Residue replacements in a minibinder against spermine/spermidine acetyltransferase

The target was a bacterial spermine/spermidine acetyltransferase: MYKYREATENDFNEICSLIKSREEMFLVYPKGNYPLTVAQITELSKERMELTVAVDEFGIVGFANIYDYNENEYVFIGNVIIEKQYRGKGLGKEIVSYMLEKAFVKYGLCEVRISVFSENIPALLLYSNFGFTPYALEERKNHEGRRVALIHMKMENNRLKGILLASRKK

The starting binder was: MVKYSKEEKAEAIKEMNKLRDRLLDKGEKGGIVELTPDDIKALMAFFDFMGNDDPEKLRIFLDILSR

Computed backbone of the complex, before any changes:
């Protein structure tokens, strides 16, 4: 069973350990440099919101945050990282669900966005199966200098839209 | 459940090649390519058809964008 909580500085070393290669670093934190360091997470913490860890009896096994908050419109979920041995076991779905609820409930937003590289097939399928749909592309270069697409995806909170529409009929 | 026909798959590949060309043009200028309804249909056809059953085929298909 996983517990979710805000990350603190004491967690940063463990978060860095989640990324095992230059390829993984590119897929989840392309602005940074492998290996991920406490200094890099410290800088990230100044720019991002709701830094969140997933924890089990062995320690930190997942990380995510939100960024690019647009009041009353949307926010992005970013830096979704899952410990290698925990992949394909539903943790990604749980982390994304936790971050979606934060955006929809705490921030009251009707739309959440997420960006995923064309090379990151597991994440792309996770988001597509969740109900995210693509709306835009950008060209990027991966860790080897090869052209790749950054796929921008979004999802709306249909339940919240329904509640808002019902309240307006009065 | 709706399945994609052979003709629909061929059309999706055509749309992906057009999208790759637009991405290449805009990418050289640092721009964002906004997806049309046809672009979205093509991408979602491959996510739905290939991704969950054969993630490696989805990887190969999305590689079109990088050519």
């Amino acid at each position: 069973m996983y517990k979710y909580r805000e990350a603190t500085e004491n967690d940063f070393n463990e978060i860095c350990s989640l990324i095992k290669s230059r390829e993984e670093m590119f897929l989840v934190y392309p602005k940074g440099n492998y290996p991920l360091t406490v200094a890099q997470i410290t800088e990230l913490s100044k720019e991002r919101m709701e830094l969140t860890v997933a924890v089990d009896e062995f320690g930190i096994v997942g990380f995510a945050n939100i960024y690019d908050y647009n009041e009353n419109e949307y926010v992005f979920i970013g830096n979704v990282i899952i410990e290698k041995q925990y992949r394909g076991k539903g943790l990604g779905k749980e982390i994304v669900s936790y971050m979606l609820e934060k955006a929809f409930v705490k921030y009251g937003l009707c739309e959440v966005r997420i960006s995923v590289f064309s090379e990151n097939i597991p994440a792309l399928l996770l988001y597509s199966n969740f109900g995210f749909t693509p709306y835009a592309l950008e060209e990027r270069k991966n860790h080897e200098g090869r052209r790749v697409a950054l796929i921008h995806m979004k999802m709306e909170n249909n339940r919240l839209k329904g509640i808002l529409l019902a309240s307006r009929k009065k | 459940m709706v399945k994609y026909s052979k003709e629909e798959k061929a059309e999706a590949i055509k749309e992906m090649n057009k999208l790759r060309d637009r991405l290449l043009d805009k990418g050289e200028k640092g721009g964002i390519v906004e997806l049309t309804p046809d672009d979205i249909k093509a991408l979602m056809a491959f996510f739905d058809f290939m991704g969950n059953d054969d993630p490696e085929k989805l990887r190969i298909f999305l590689d079109i964008l990088s050519r």

Every structure and outcome here was computed, so each reflects a prediction about the interface and not a measurement.

The first mutant had glutamine in place of Met44, which lay in the binder's second helix and rested against target Pro134. It was far inferior by the score. The glutamine only grazed target Phe132, Thr133 and Pro134, suggesting that a polar amide covered the proline ring less well than methionine did.

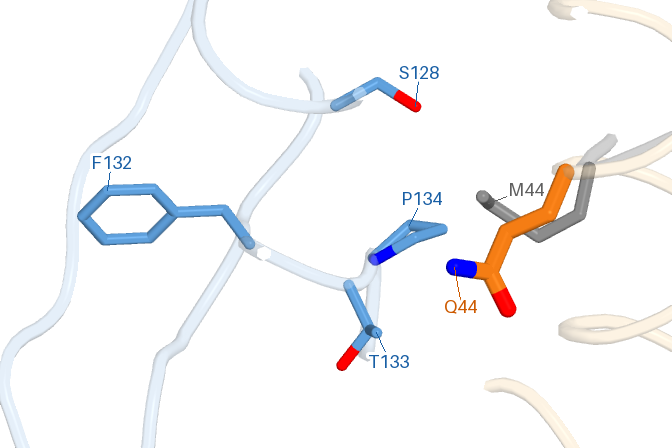
Glutamine in place of Met44 near target Phe132, Thr133 and Pro134, with the old side chain gray, the new one orange and target residues blue. Dashes in these pictures mark polar contacts in a single prediction; a bond that most other predictions lack is treated as absent in the text.

Again from the starting binder, the next mutant combined aspartate in place of Leu23 with methionine in place of Ile32. Leu23, in the first helix, had touched target Leu137, Glu138, Glu139 and Ala149, while Ile32, on the binder's strand, had touched Glu138. By the score, the pair was inferior. Met32 reached target Ala136, Glu138 and His152, but Asp23 kept no stable contact, and the binder shifted. A carboxylate probably suited the nonpolar and acidic surroundings poorly, though neither replacement was tested alone.

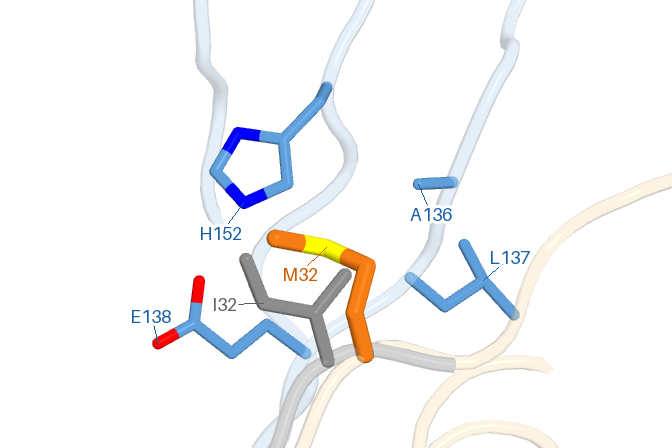
Methionine in place of Ile32, with target Ala136, Glu138 and His152.

Tryptophan was then tried in place of Phe47, a second-helix residue lying against target Leu124, Ser128 and Pro134. This mutant was superior by the score and became the working design. The indole kept Leu124 and Pro134 and extended to target Ile151 and Met153, while binder Val33 gained packing against target Leu137. The larger ring seemed to cover more of this hydrophobic patch.

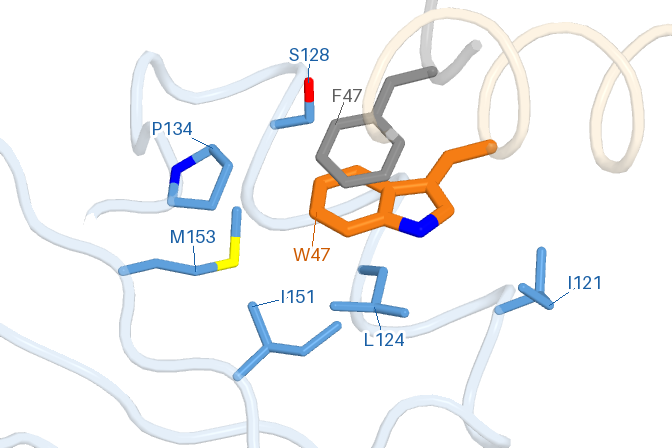
Tryptophan in place of Phe47, with target Leu124, Pro134, Ile151 and Met153.

On that background came glutamine in place of Met44 again, where the methionine now touched target Thr133 and Pro134. The result was far inferior by the score. Glutamine merely brushed that stretch and target Ser128, and the binder moved, costing its Arg20 the contacts it had with target Arg147, Val148 and Ala149. Both backgrounds thus pointed to a need for nonpolar packing at position 44.

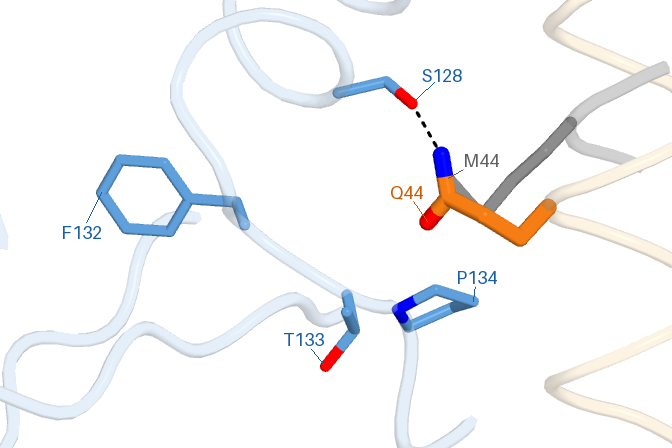
Glutamine in place of Met44, with target Ser128, Phe132, Thr133 and Pro134.

One helical turn away, threonine went in place of Ile40, another neighbor of target Pro134. It proved inferior to the working design by the score. Thr40 still touched the proline and added a hydrogen bond to its backbone, but the binder shifted and its Arg20 contacts disappeared. The new bond apparently did not make up for the rearrangement.

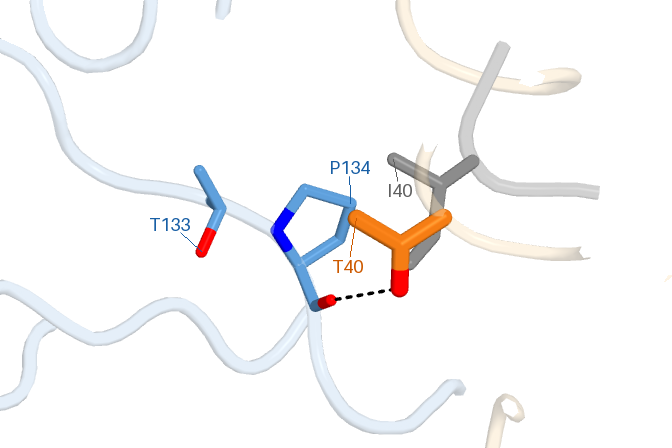
Threonine in place of Ile40, beside target Thr133 and Pro134.

The next mutant carried alanine in place of Leu24 and tyrosine in place of Phe46. From the first helix, Leu24 had spanned target Leu137, Glu138, Glu139, Arg147 and Ala149; from the second, Phe46 had met target Ile121. The score rated this combination far inferior. Neither new residue held a steady contact, and binder Arg20 disengaged as the pose changed. Alanine was probably too short to fill the leucine's space, although the tyrosine hydroxyl may also have contributed.

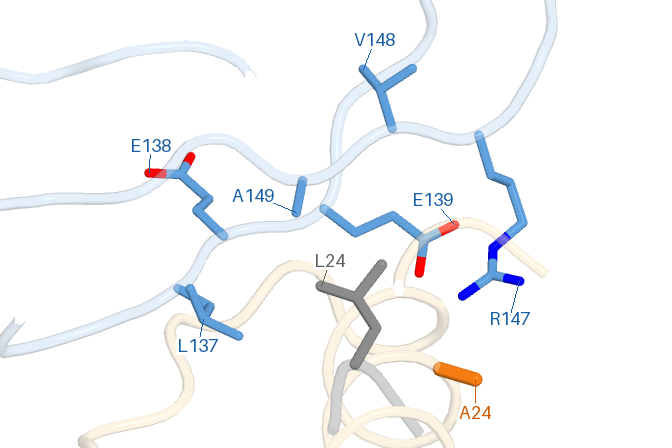
Alanine in place of Leu24, with target Leu137, Glu138, Glu139, Arg147 and Ala149.

Aspartate was next put in place of Arg20, the first-helix residue that hydrogen-bonded to the backbone of target Arg147 and lay along Val148 and Ala149. This mutant was far inferior by the score, and the binder could not be placed on the target with confidence. A short acid would plausibly supply neither arginine's reach nor its hydrogen-bond donors.

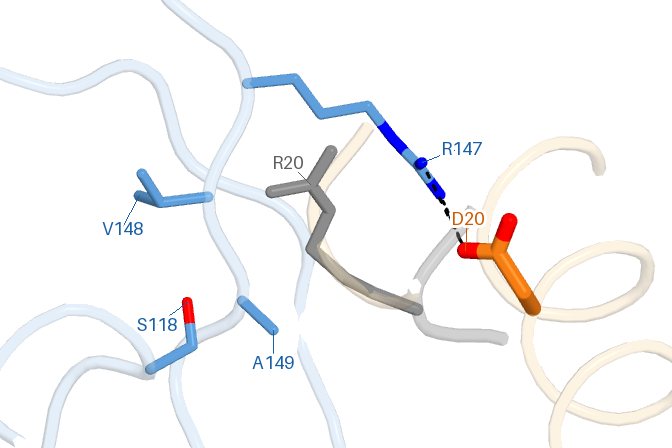
Aspartate in place of Arg20, with target Arg147, Val148 and Ala149.

Further along that helix, glutamate went in place of Asp25, which formed a salt bridge with target Arg147. By the score it was far inferior. No reliable pose emerged, so contacts could not explain the result. Since the charge was preserved, side-chain length or geometry may have mattered.

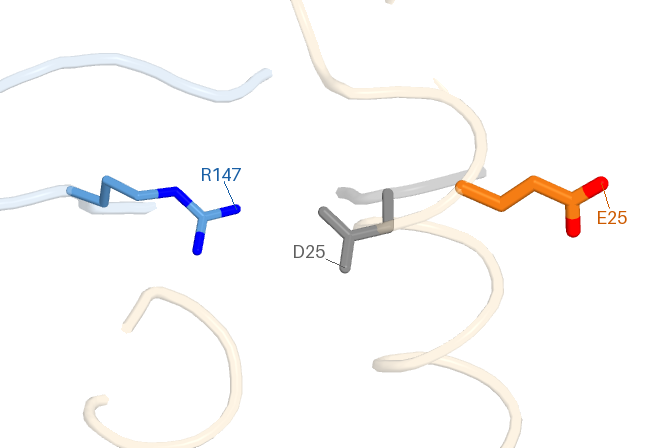
Glutamate in place of Asp25, with target Arg147.

Another mutant had glycine in place of Asp25, the same partner of target Arg147. It too came out far inferior by the score. Gly25 made no lasting contact with the target. Loss of the salt bridge was a likely cause, and glycine's flexibility may also have loosened the helix.

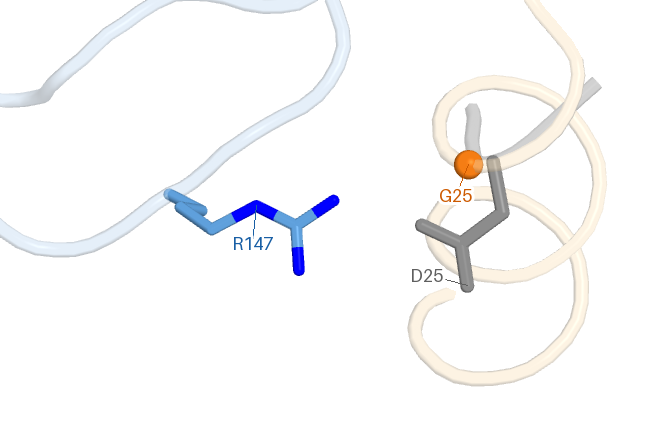
Glycine in place of Asp25, with target Arg147.

Glutamine was then placed at both positions, in place of Leu24 with its broad packing around target Leu137 and Ala149, and in place of Asp25 with its bridge to Arg147. The double mutant was far inferior by the score, and its position on the target was uncertain. Neutral amides presumably reproduced neither the hydrophobic contact nor the charge pair, but their separate effects were unknown.

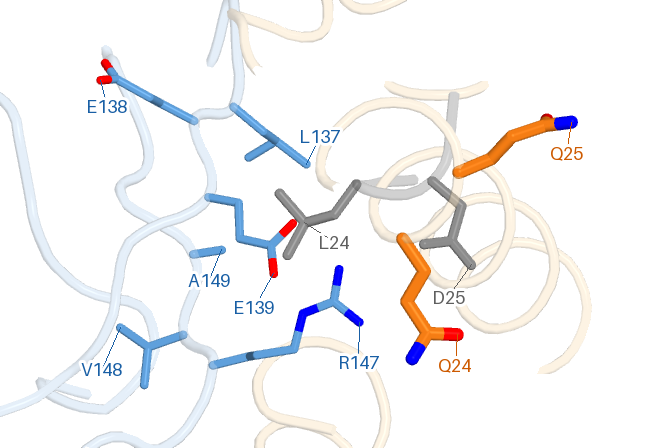
Glutamines in place of Leu24 and Asp25, with target Leu137 to Glu139 and Arg147 to Ala149.

Methionine followed in place of Leu23, which in the working design touched only target Leu137. The score put this mutant far on the inferior side. Met23 reached target Ala149 as well as Leu137, but the binder shifted and its Arg20 lost its contacts, including Ala149. The longer side chain may have competed with the arginine for room.

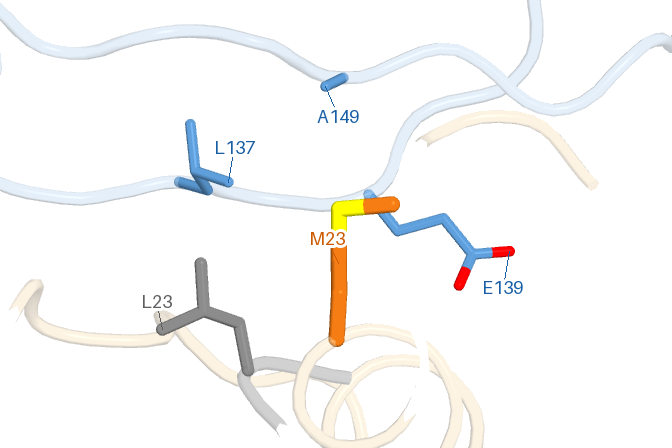
Methionine in place of Leu23 near target Leu137, Glu139 and Ala149, with the old binder laid onto the new pose.

Isoleucine was also tried in place of Leu23, against the same target Leu137. Superior by the score, it was carried forward with Trp47 as the working design. Ile23 kept that contact and binder Asp21 came against target Arg147, although binder Leu24 and Val33 lost packing on target Ala149 and Leu137, respectively. The contacts offered no clear explanation; perhaps a compact, branched hydrophobe seated the helix better than a long or charged residue.

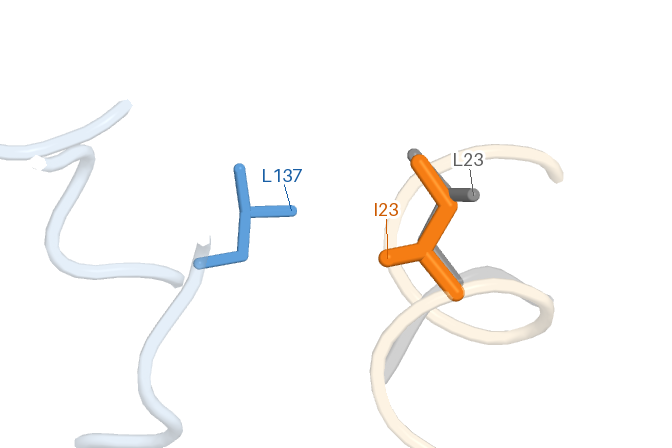
Isoleucine in place of Leu23, beside target Leu137.

The next mutant paired leucine in place of Ile32, which touched target Glu138, with glutamine in place of Asn52, a second-helix residue that just skimmed target Leu125. It was far inferior by the score. Leu32 added target Ala136, Gln52 found no steady partner, and the binder moved, again releasing its Arg20. Isoleucine's greater preference for strands may have mattered, but either replacement could have been responsible.

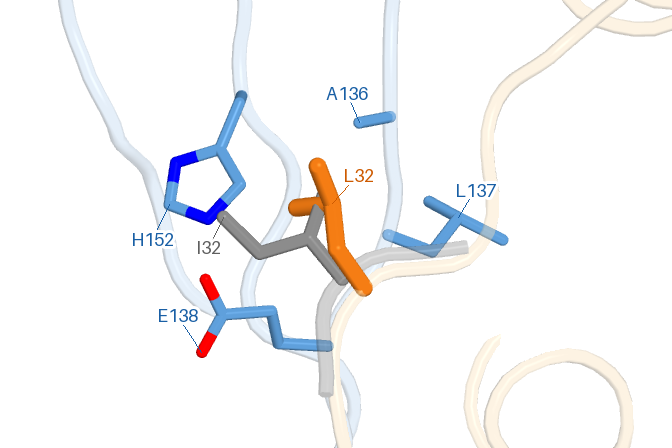
Leucine in place of Ile32, with target Ala136, Leu137 and Glu138.

Histidine in place of Trp47 then came with leucine in place of Asn52. The tryptophan had covered target Leu124, Ser128, Pro134, Ile151 and Met153, whereas the asparagine had scarcely reached Leu125. By the score, this mutant was far inferior. His47 retained only Leu124 and Ser128, hydrogen-bonding to the serine, and Leu52 made no consistent contact. The smaller, more polar ring probably left hydrophobic surface uncovered, though its effect was not isolated.

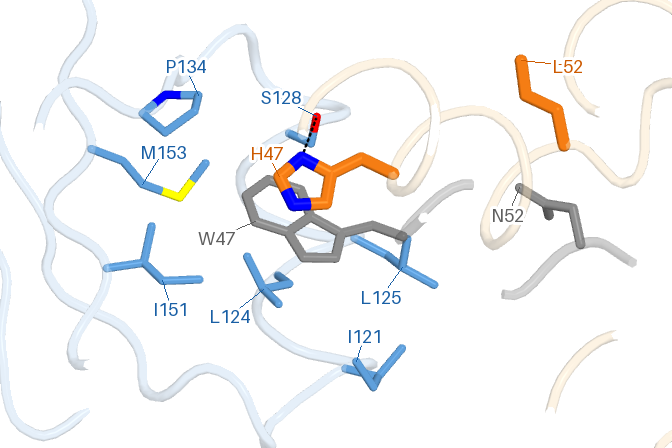
Histidine in place of Trp47 and leucine in place of Asn52, with target Leu124, Leu125, Ser128 and Pro134.

Another pair put phenylalanine back in place of Trp47, on that same patch, and aspartate in place of Gly51, which lightly touched target Leu125 from the second helix. This was superior by the score and became the working design. Phe47 met target Leu124, Leu125, Ser128 and Pro134, while Asp51 lay against Leu125 and hydrogen-bonded to target Asn129. Binder Ile13, Leu24 and Met50 gained packing on target Ile121, Ala149 and Leu125, respectively, while binder Asp21 and Ile40 lost theirs on Arg147 and Pro134. Since tryptophan alone had earlier outscored phenylalanine, the gain plausibly involved Asp51 or the pairing, but aspartate was never tried separately.

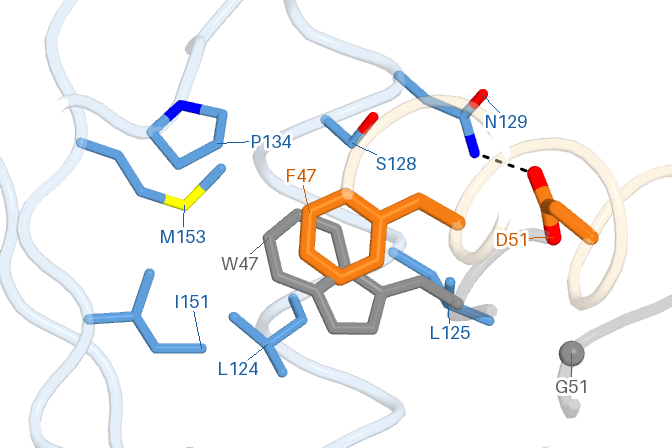
Phenylalanine in place of Trp47 and aspartate in place of Gly51, with target Leu124, Leu125, Ser128, Asn129 and Pro134.

Phenylalanine in place of Met16 was combined with threonine in place of Gly30. Met16, in the first helix, had grazed target Ser118 and Ile121, and Gly30, in a loop, had hydrogen-bonded through its backbone to target Glu139. The mutant was comparable by the score, so the working design stayed. Phe16 settled against target Ser118, Ile121 and Ile151, but Thr30 had no steady contact, and binder Ile13 and Asp51 lost their packing on target Ile121 and Leu125. Gains and losses may have cancelled.

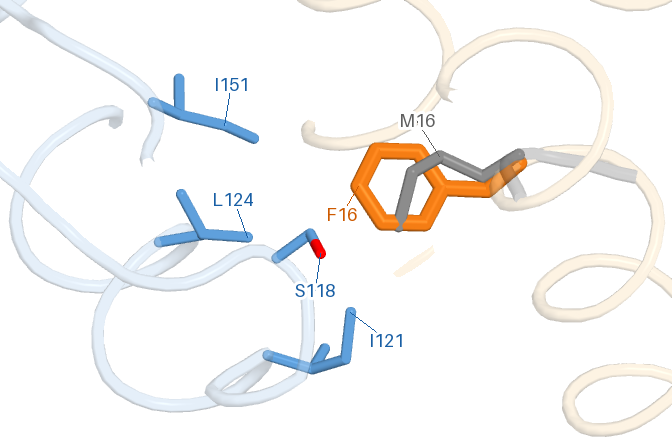
Phenylalanine in place of Met16, with target Ser118, Ile121 and Ile151.

The best design overall differed from the start only by isoleucine in place of Leu23 and aspartate in place of Gly51. It was far superior to the starting binder by the score, and its interface was predicted with confidence.

Its sequence was: MVKYSKEEKAEAIKEMNKLRDRILDKGEKGGIVELTPDDIKALMAFFDFMDNDDPEKLRIFLDILSR

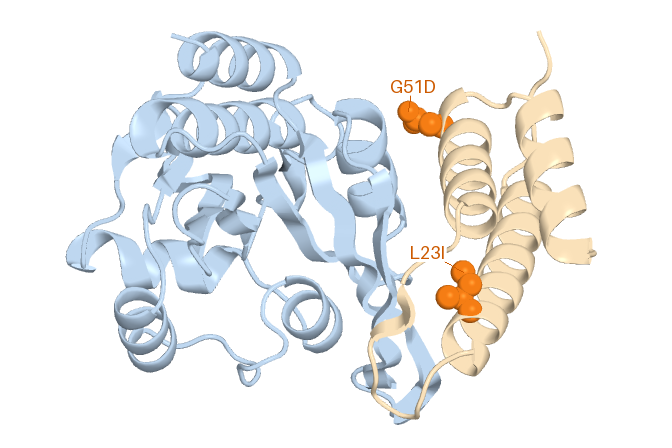
The whole final complex, with the target pale blue, the binder pale orange and its changed side chains, Ile23 and Asp51, as orange spheres.

Taken together, the predictions favored a binder whose Val33 and Leu35 paired backbone to backbone with target Leu137 and Tyr135, supported by two helices. In the first helix, they favored Arg20 reaching the backbone of target Arg147, Asp21 and Asp25 forming salt bridges with that arginine, and branched hydrophobes, Ile23 and Leu24, against target Leu137. In the second, they favored nonpolar Met44 on target Pro134, a hydrophobic aromatic ring at position 47 against target Leu124 and, alongside Phe47, Asp51 bonded to target Asn129.

The predictions disfavored polar replacements at binder positions 40 and 44, methionine at 23, aspartate at 20 and every tested departure from Asp25, even glutamate. Replacing Leu24 or Ile32, or putting histidine at 47, also fared poorly, though only double mutants tested these. An added local contact was no assurance of better predicted binding, particularly when the binder shifted and its Arg20 let go of the target.